The nanobody covers a patch of a bacterial RNA-binding protein where a helix, a short strand and nearby loops meet.

Target: MNECDMRVGSIVLSTQGRDKGNYFLVVAVEKGFVYLADGGMRKLSQPKKKNVRHVSDSGKVVDAIAVKLLAKQKVFDSEVKSALRQFQQESGE

Starting nanobody: DVQLVESGGGLVNPGGSLRLSCAASGRLSSSTLIGWFRQAPGKEREFVVAIFWSSSSNDAVSLEGRFTISRDNAKNTVYLQINSLRPEDTAVYYCASLDTTRYTGRGFEERADYWGQGTLVTVSS

Computed backbone of the complex, before any changes:
Amino acid sequence: MNECDMRVGSIVLSTQGRDKGNYFLVVAVEKGFVYLADGGMRKLSQPKKKNVRHVSDSGKVVDAIAVKLLAKQKVFDSEVKSALRQFQQESGE
Amino acid sequence: DVQLVESGGGLVNPGGSLRLSCAASGRLSSSTLIGWFRQAPGKEREFVVAIFWSSSSNDAVSLEGRFTISRDNAKNTVYLQINSLRPEDTAVYYCASLDTTRYTGRGFEERADYWGQGTLVTVSS
Repeated sequence: MNECDMRVGSIVLSTQGRDKGNYFLVVAVEKGFVYLADGGMRKLSQPKKKNVRHVSDSGKVVDAIAVKLLAKQKVFDSEVKSALRQFQQESGE
Repeated sequence: DVQLVESGGGLVNPGGSLRLSCAASGRLSSSTLIGWFRQAPGKEREFVVAIFWSSSSNDAVSLEGRFTISRDNAKNTVYLQINSLRPEDTAVYYCASLDTTRYTGRGFEERADYWGQGTLVTVSS
């Protein structure tokens, strides 16, 4: 398990539960857990807490959104949705 | 351990430009967020701009395009370029860093691991 690779702004794949197979943006981290949003069903206002063992790091990071989140600047759900859509198009998903 | 040392502050005329430096001693990781805050007299400290240490392709821009952060990996340094200076830019400018892989729930200012001593920028009227 590679806990050190995921950070705020990482795109991850859910590997467990009802959302298995969906991509999310990491919007916060704590020891052993990540907080996830997709800007659609899982909005920034209600991120889902998941065990890091239940996600897989895609290796892609969205730094522009990460900086805004960490600096407490406004981020719209549409920004998250667009970033995930762009990632999936680039990866042929 | 990391130490951050700001330099480059001083007195400048309105409309001028200034480049601040933040030299880091110690290792910065790819997950390190490093950036600038400022505190004007009588005001709360406010965020200016930040960049991840690993991000070479993203210069961040703030305040109508007047502030640009960049980094020089060889010198272990980030820069804040301030253009079109205005009297309201008068403040003490602080460099700060945060490892974003540990705990990030309270934001950059509250969670920053290291802070510099600050460098004063005065824009004459």

Residues are numbered sequentially along each chain, with no antibody numbering scheme. The target's helix presents Asp63, Val67, Leu70 and Ala71, followed by Lys72 and Gln73 in a loop. Beside it lie Arg7 and Val8 in another loop and Val29 on the strand. All structures and changes in binding here come from computation, not measurement. Each round mutates the working design, the best so far, which is replaced only when a variant improves on it.

## Round 1

Thr100Tyr, in CDR3, is predicted to loosen the grip on the target. Tyrosine keeps threonine's contacts with target Arg7 and Leu70 and adds a hydrogen bond to the Val8 backbone. Binder Ser55 also gains a bond to target Asp63, while binder Tyr103 leaves target Lys31. These contacts do not explain the loss.

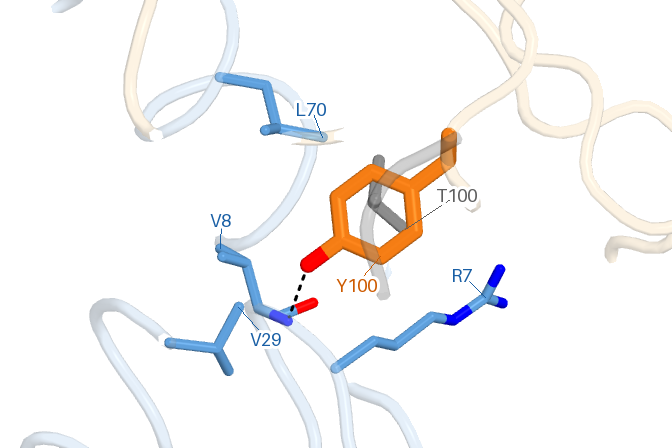
Thr100Tyr beside target Arg7, Val8 and Leu70, with the old side chain gray, the new one orange and target residues blue. In every panel, a dashed line is a polar contact in that particular model; the text counts only contacts that most of the models share.

## Round 2

Leu98Thr/Thr101Arg, both in CDR3: a worse predicted binder. Position 98 loses its light touch on target Leu70, and Arg101 only grazes the target, as threonine did. Binder Thr100, Tyr103 and Phe108 lose packing against target Arg7, Lys31 and Leu70, respectively. Either mutation could be unsettling the loop.

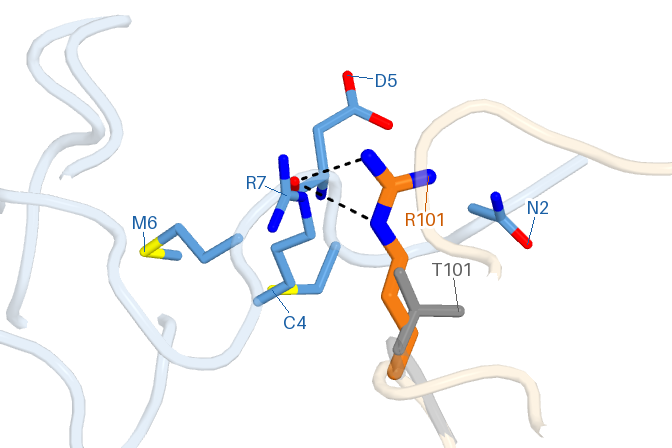
Thr101Arg near target Cys4, Met6 and Arg7.

## Round 3

In the CDR3 variant Arg106Pro/Phe108Trp, the modelled hold is far weaker. No reliable pose emerges. Previously, the backbone of Arg106 bonded to target Lys72, and Phe108 met target Leu70 through both packing and a backbone hydrogen bond. Proline's rigidity or tryptophan's bulk could disrupt this arrangement.

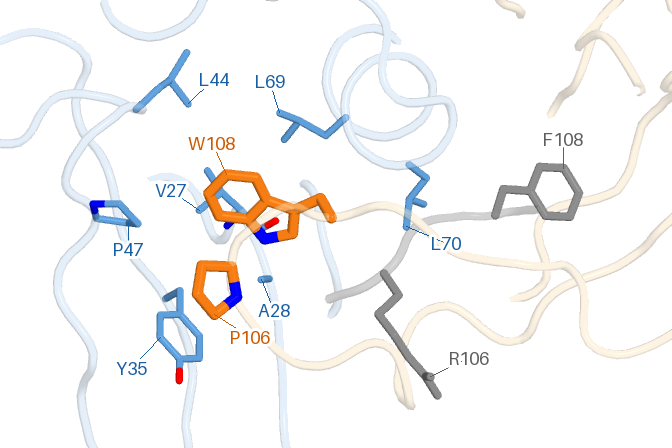
Arg106Pro/Phe108Trp overlaid on the working design's pose, near target Tyr35, Leu69 and Leu70.

## Round 4

The CDR3 variant Tyr103Pro/Glu110Gln is computed to bind more weakly than the working design. Tyrosine lay against target Glu30 and Lys31, whereas proline reaches only Glu30. At position 110, a salt bridge to target Lys72 becomes a neutral hydrogen bond. Both contacts thin out, so neither mutation can be singled out.

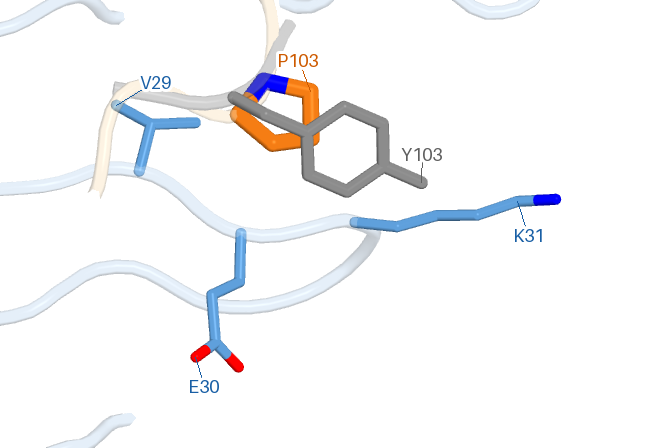
Tyr103Pro beside target Val29, Glu30 and Lys31.

## Round 5

After Phe52Gln, in CDR2, the binder shows a large loss in predicted affinity. Phenylalanine rested against target Arg7, Asp63, Ala66 and Val67, and with glutamine the binder cannot be placed with confidence. A polar amide is probably a poor cover for this partly hydrophobic face of the helix.

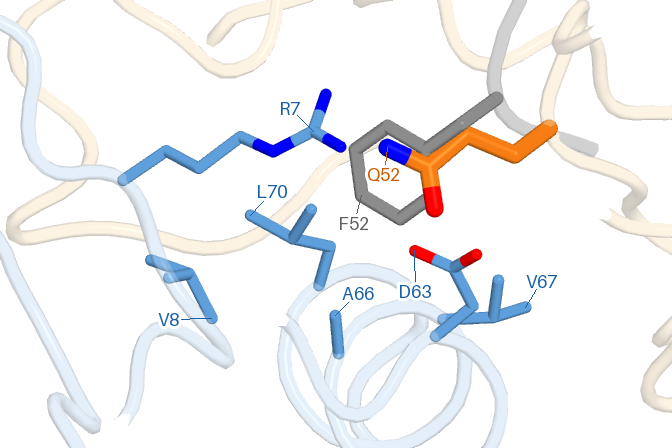
Phe52Gln among target Arg7, Asp63, Ala66 and Val67.

## Round 6

With Arg106Ser, predicted affinity roughly holds. The backbone bond from position 106 to target Lys72 disappears and the pose shifts. Binder Leu33 and Val61 now reach target Val67, and Val61 also meets Lys68, which may compensate. The arginine seems dispensable, but the starting design stays in place.

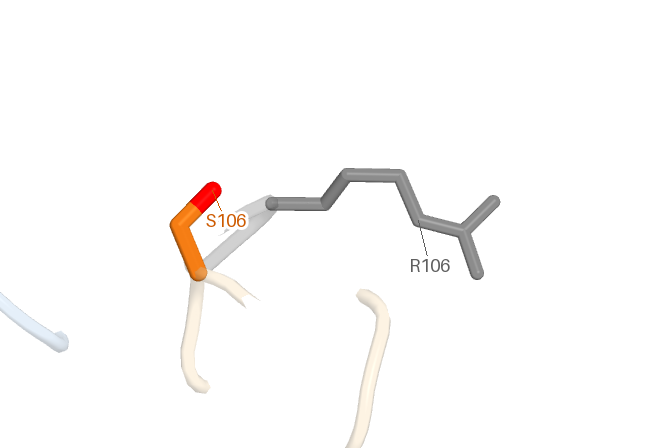
Arg106Ser, with no target residue close enough to draw.

## Round 7

The modelled grip of the Glu110Ala variant neither tightens nor loosens appreciably. The salt bridge to target Lys72 goes, while binder Ser55 bonds to target Asp63 and binder Val61 meets target Val67. Exposed salt bridges often contribute little because water competes for both charges. This points, tentatively, to the proline as the problem in round 4.

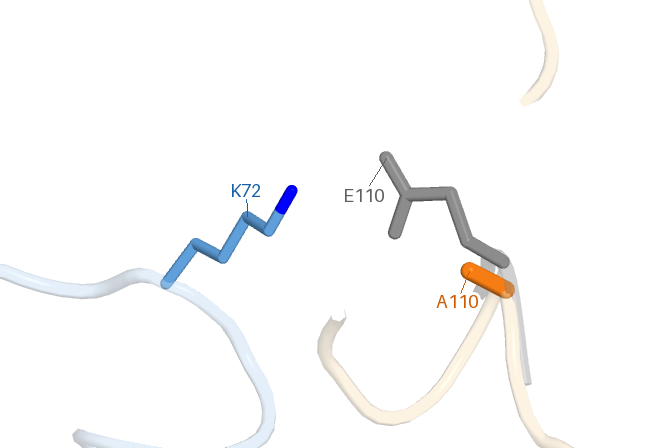
Glu110Ala beside target Lys72.

## Round 8

Phe52Glu/Phe108Ile: a far worse predicted binder. The rings that covered target Val67 and Leu70 are both gone, and no dependable pose remains. Glutamate would put a negative charge near target Asp63, at a position where glutamine already fared badly, but the isoleucine may contribute too.

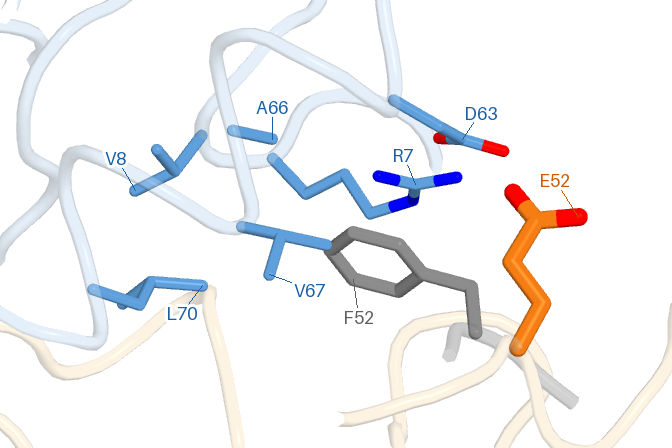
Phe52Glu overlaid on the working design's pose, near target Arg7, Asp63 and Val67.

## Round 9

In the CDR1 variant Leu33Tyr, the computed hold is much weaker. Leucine sat against target Leu70, and tyrosine leaves the pose uncertain. The larger ring and its hydroxyl may not fit this close hydrophobic contact.

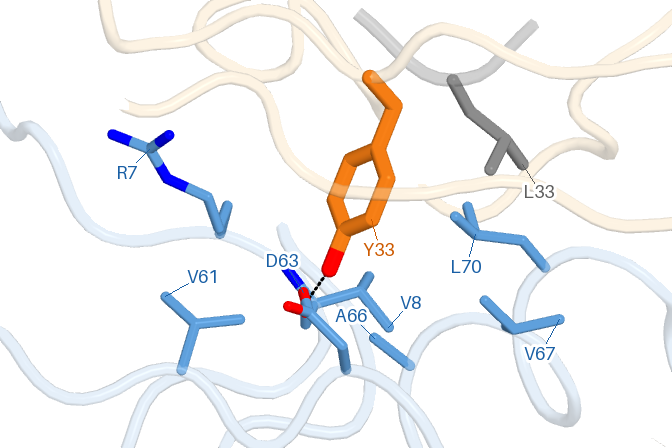
Leu33Tyr near target Val67 and Leu70.

## Round 10

The CDR2 variant Ala50Thr is expected to be much the weaker binder. Alanine only brushed target Val67, yet threonine yields no trustworthy pose. A light contact need not mean spare room: a branched, polar side chain may crowd the helix or the binder's own residues.

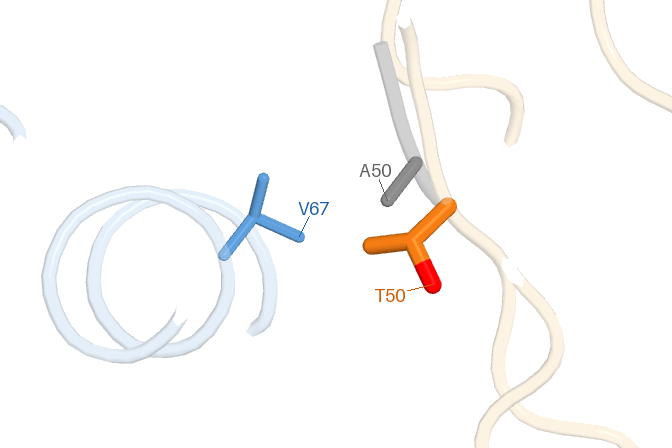
Ala50Thr beside target Val67.

## Round 11

After Phe52Ile, the binder shows a gain in predicted affinity. Isoleucine keeps target Asp63 and Val67 but gives up Arg7 and Ala66. Around it, binder Ser31, Leu33 and Ser55 gain contact with target Arg7, Val67 and Asp63, respectively. A smaller side chain that remains hydrophobic, unlike glutamine or glutamate, plausibly lets its neighbors settle closer. This becomes the working design.

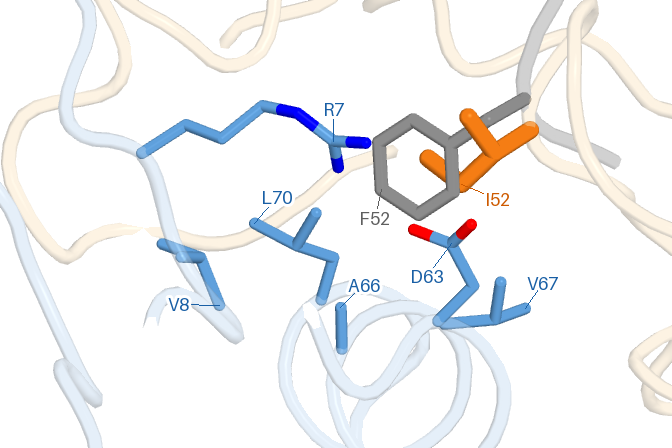
Phe52Ile among target Arg7, Asp63, Ala66 and Val67.

## Round 12

As a result of Leu33Ile, predicted affinity drops sharply. Leucine now spans target Val67 and Leu70, and its isomer gives no convincing pose. Branching nearer the backbone may fit poorly among the surrounding residues of this particular design.

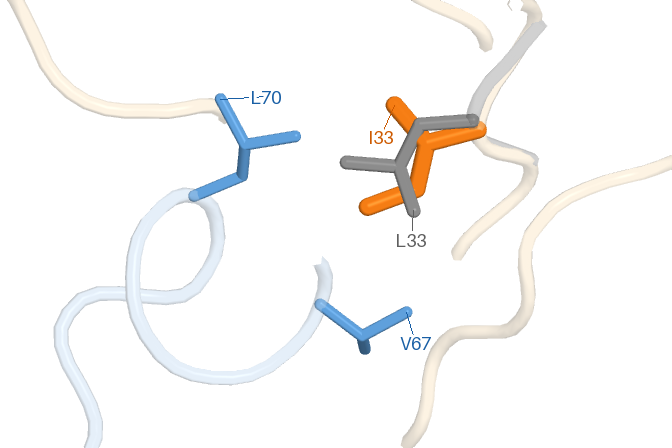
Leu33Ile beside target Val67 and Leu70.

## Round 13

The modelled grip of the CDR3 variant Arg111Met tightens. Neither side chain makes lasting contact with the target. Binder Tyr103 gains a backbone-to-backbone hydrogen bond with target Val29, while binder Ser31, Phe47 and Phe108 lose packing against target Arg7, Gln73 and Leu70, respectively. The benefit is presumably indirect, through the shape of CDR3. Met111 is carried forward alongside Ile52.

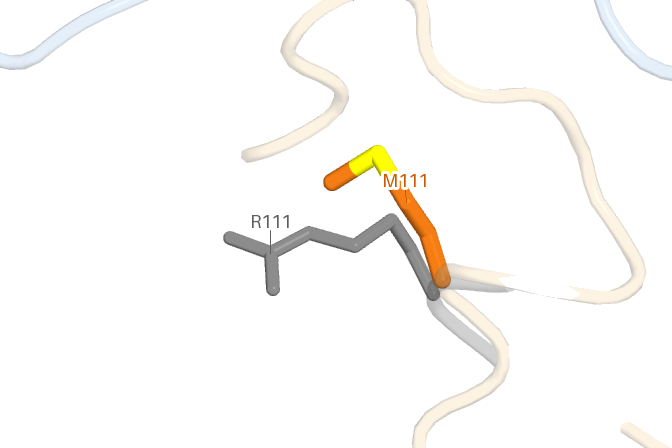
Arg111Met, with no target residue near enough to show.

## Round 14

Tyr103His: a worse predicted binder. In the working design, tyrosine nestles against target Val8 and Leu70 while its backbone pairs with Val29. Histidine gives these up and touches Glu30 instead, although binder Phe108 regains target Leu70. The smaller, more polar ring seems less able to anchor the loop on this hydrophobic patch.

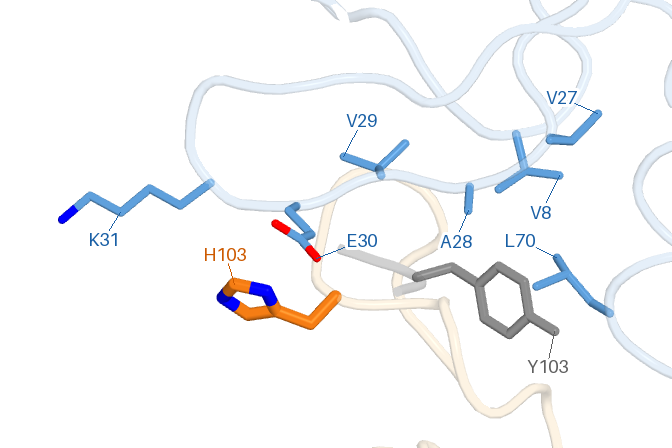
Tyr103His near target Val8, Val29, Glu30 and Leu70.

## Round 15

In the Ser55His/Thr101Met variant, the computed hold is far weaker. Histidine loses the contact that serine, in CDR2, made with target Asp63. Methionine keeps target Arg7 and adds Asp5, and binder Asp59 moves away from the like charge of target Asp63. Those changes look helpful, which casts suspicion on the histidine, but neither mutation is tested alone.

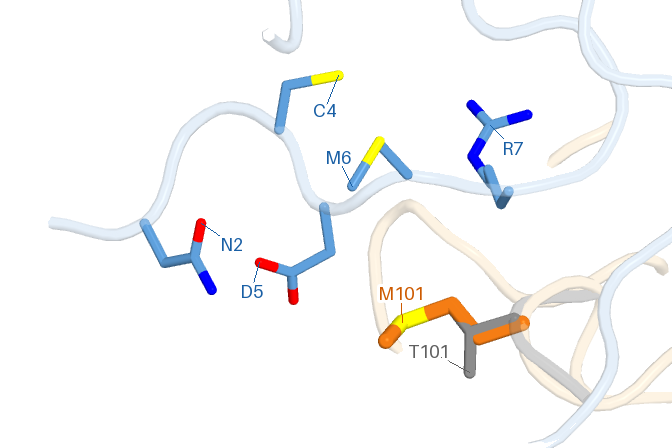
Thr101Met near target Asp5, Met6 and Arg7.

## Round 16

The CDR3 variant Gly105Gln is predicted to be weaker than the working design. Glycine skimmed target Ala28, and glutamine also skims Val29 and Glu30. Binder Tyr103 loses target Val8 and its backbone bond to Val29, moving toward Glu30, and binder Thr101 leaves target Arg7. Despite contacts regained by binder Ser31 and Phe47, the added side chain appears to cost the loop its seating.

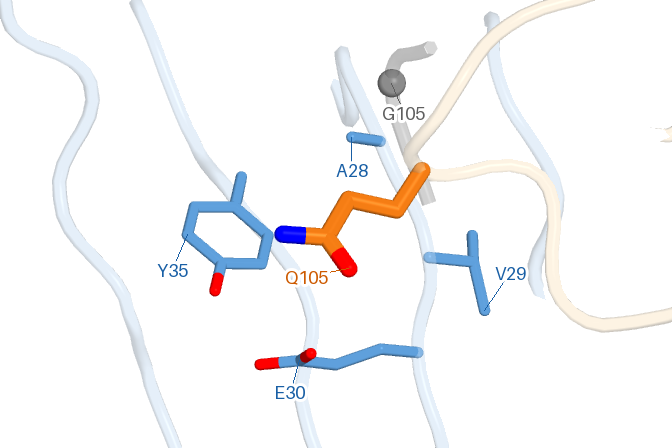
Gly105Gln beside target Ala28, Val29 and Glu30.

## Round 17

After Leu33Ile/Glu109Gly, the binder shows a gain in computed affinity. Isoleucine keeps target Leu70 but loses Val67, and position 109 stays off the target. Elsewhere in CDR3, Thr100 reaches target Val8, Tyr103 bonds to the backbone of target Leu69, and Phe108 packs against target Leu70 again.

Leu33Ile alone fared very badly in round 12, but both Met111 and Gly109 are new since then, so its effect probably depends on context. Glycine may give CDR3 freedom to settle, though its share is not isolated. Both mutations join the working design.

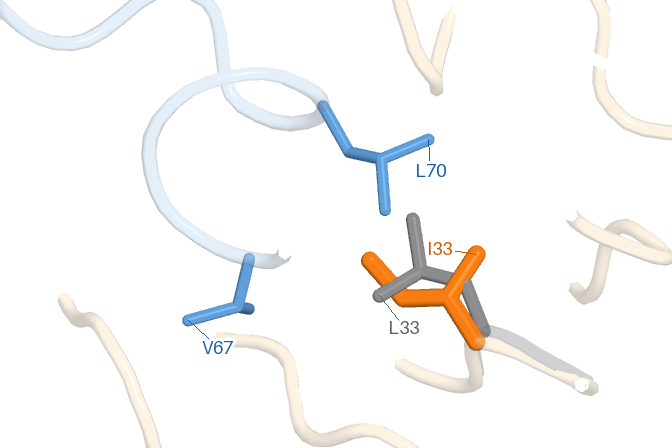
Leu33Ile next to target Val67 and Leu70.

## Round 18

As a result of Tyr103Leu/Arg106Gln, predicted affinity falls steeply. Leucine retains target Leu70 but loses Val8 and the bonds to Val29 and Leu69. Glutamine drops arginine's faint contact with target Lys72. Binder Thr104 takes over the Val29 bond, while binder Thr100 leaves target Arg7 and Val8. Since serine was tolerated at 106 in an earlier design, losing tyrosine is the likelier cause.

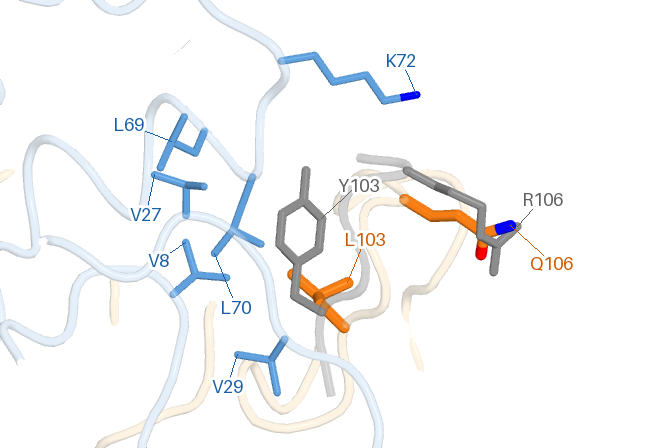
Tyr103Leu/Arg106Gln near target Val8, Val29, Leu69, Leu70 and Lys72.

## Round 19

The modelled grip of the Gly105Arg variant loosens greatly. Glycine's backbone bonded to target Lys72, whereas arginine lies against target Tyr35 and bonds to it. Binder Thr100 and Tyr103 both lose target Val8, and the Val29 backbone bond passes from Tyr103 to Thr104. As with glutamine, a side chain here seems to displace the loop, outweighing the new contacts.

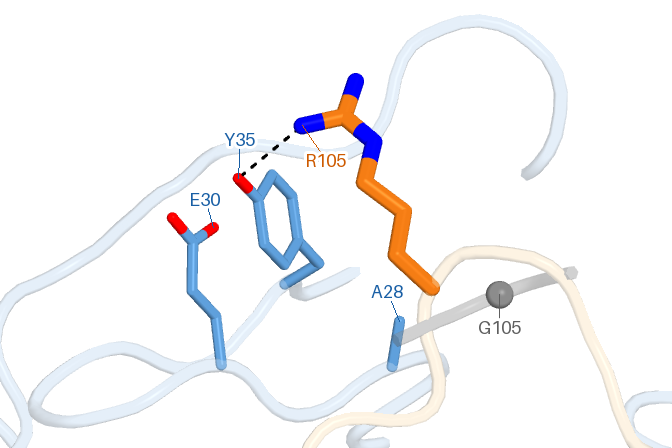
Gly105Arg near target Ala28, Glu30 and Tyr35.

## The resulting design

The best design comes from round 17 and carries Leu33Ile/Phe52Ile/Glu109Gly/Arg111Met. It is predicted to bind far better than the starting nanobody, with a confidently modelled interface.

Final nanobody: DVQLVESGGGLVNPGGSLRLSCAASGRLSSSTIIGWFRQAPGKEREFVVAIIWSSSSNDAVSLEGRFTISRDNAKNTVYLQINSLRPEDTAVYYCASLDTTRYTGRGFGEMADYWGQGTLVTVSS

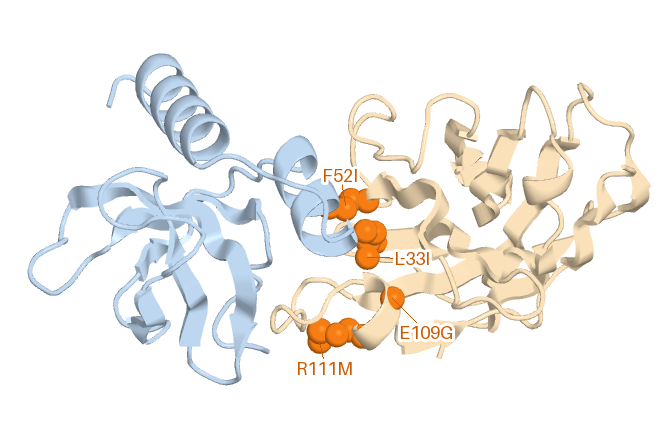
The final complex, with the target pale blue, the binder pale orange and side chains that differ from the start as orange spheres.

## What the target wants

The predictions favor close hydrophobic cover of target Val8, Val67 and Leu70, secured by hydrogen bonds to the target's backbone. In CDR3, Tyr103 is central, touching target Val8 and Leu70 and bonding to Val29 and Leu69. Every variant replacing it does worse. Thr100 and Phe108 complete the cover of target Leu70, although Phe108 is never mutated alone. Position 105 is best left as glycine.

Along the helix, the predictions favor a compact hydrophobic residue such as isoleucine at binder position 52, alanine at 50 and, less certainly, serine at 55. Position 33 suits an aliphatic side chain, with isoleucine succeeding only in the presence of Gly109 and Met111. Those two lie off the target and may help by shaping CDR3, while the charges of binder Arg106 and Glu110 appear optional.

The changes to avoid, on these predictions, are polar residues at binder position 52, added bulk at 33, 50, 100 or 105, and any new contact gained by pulling Tyr103 away from target Val8 and Val29.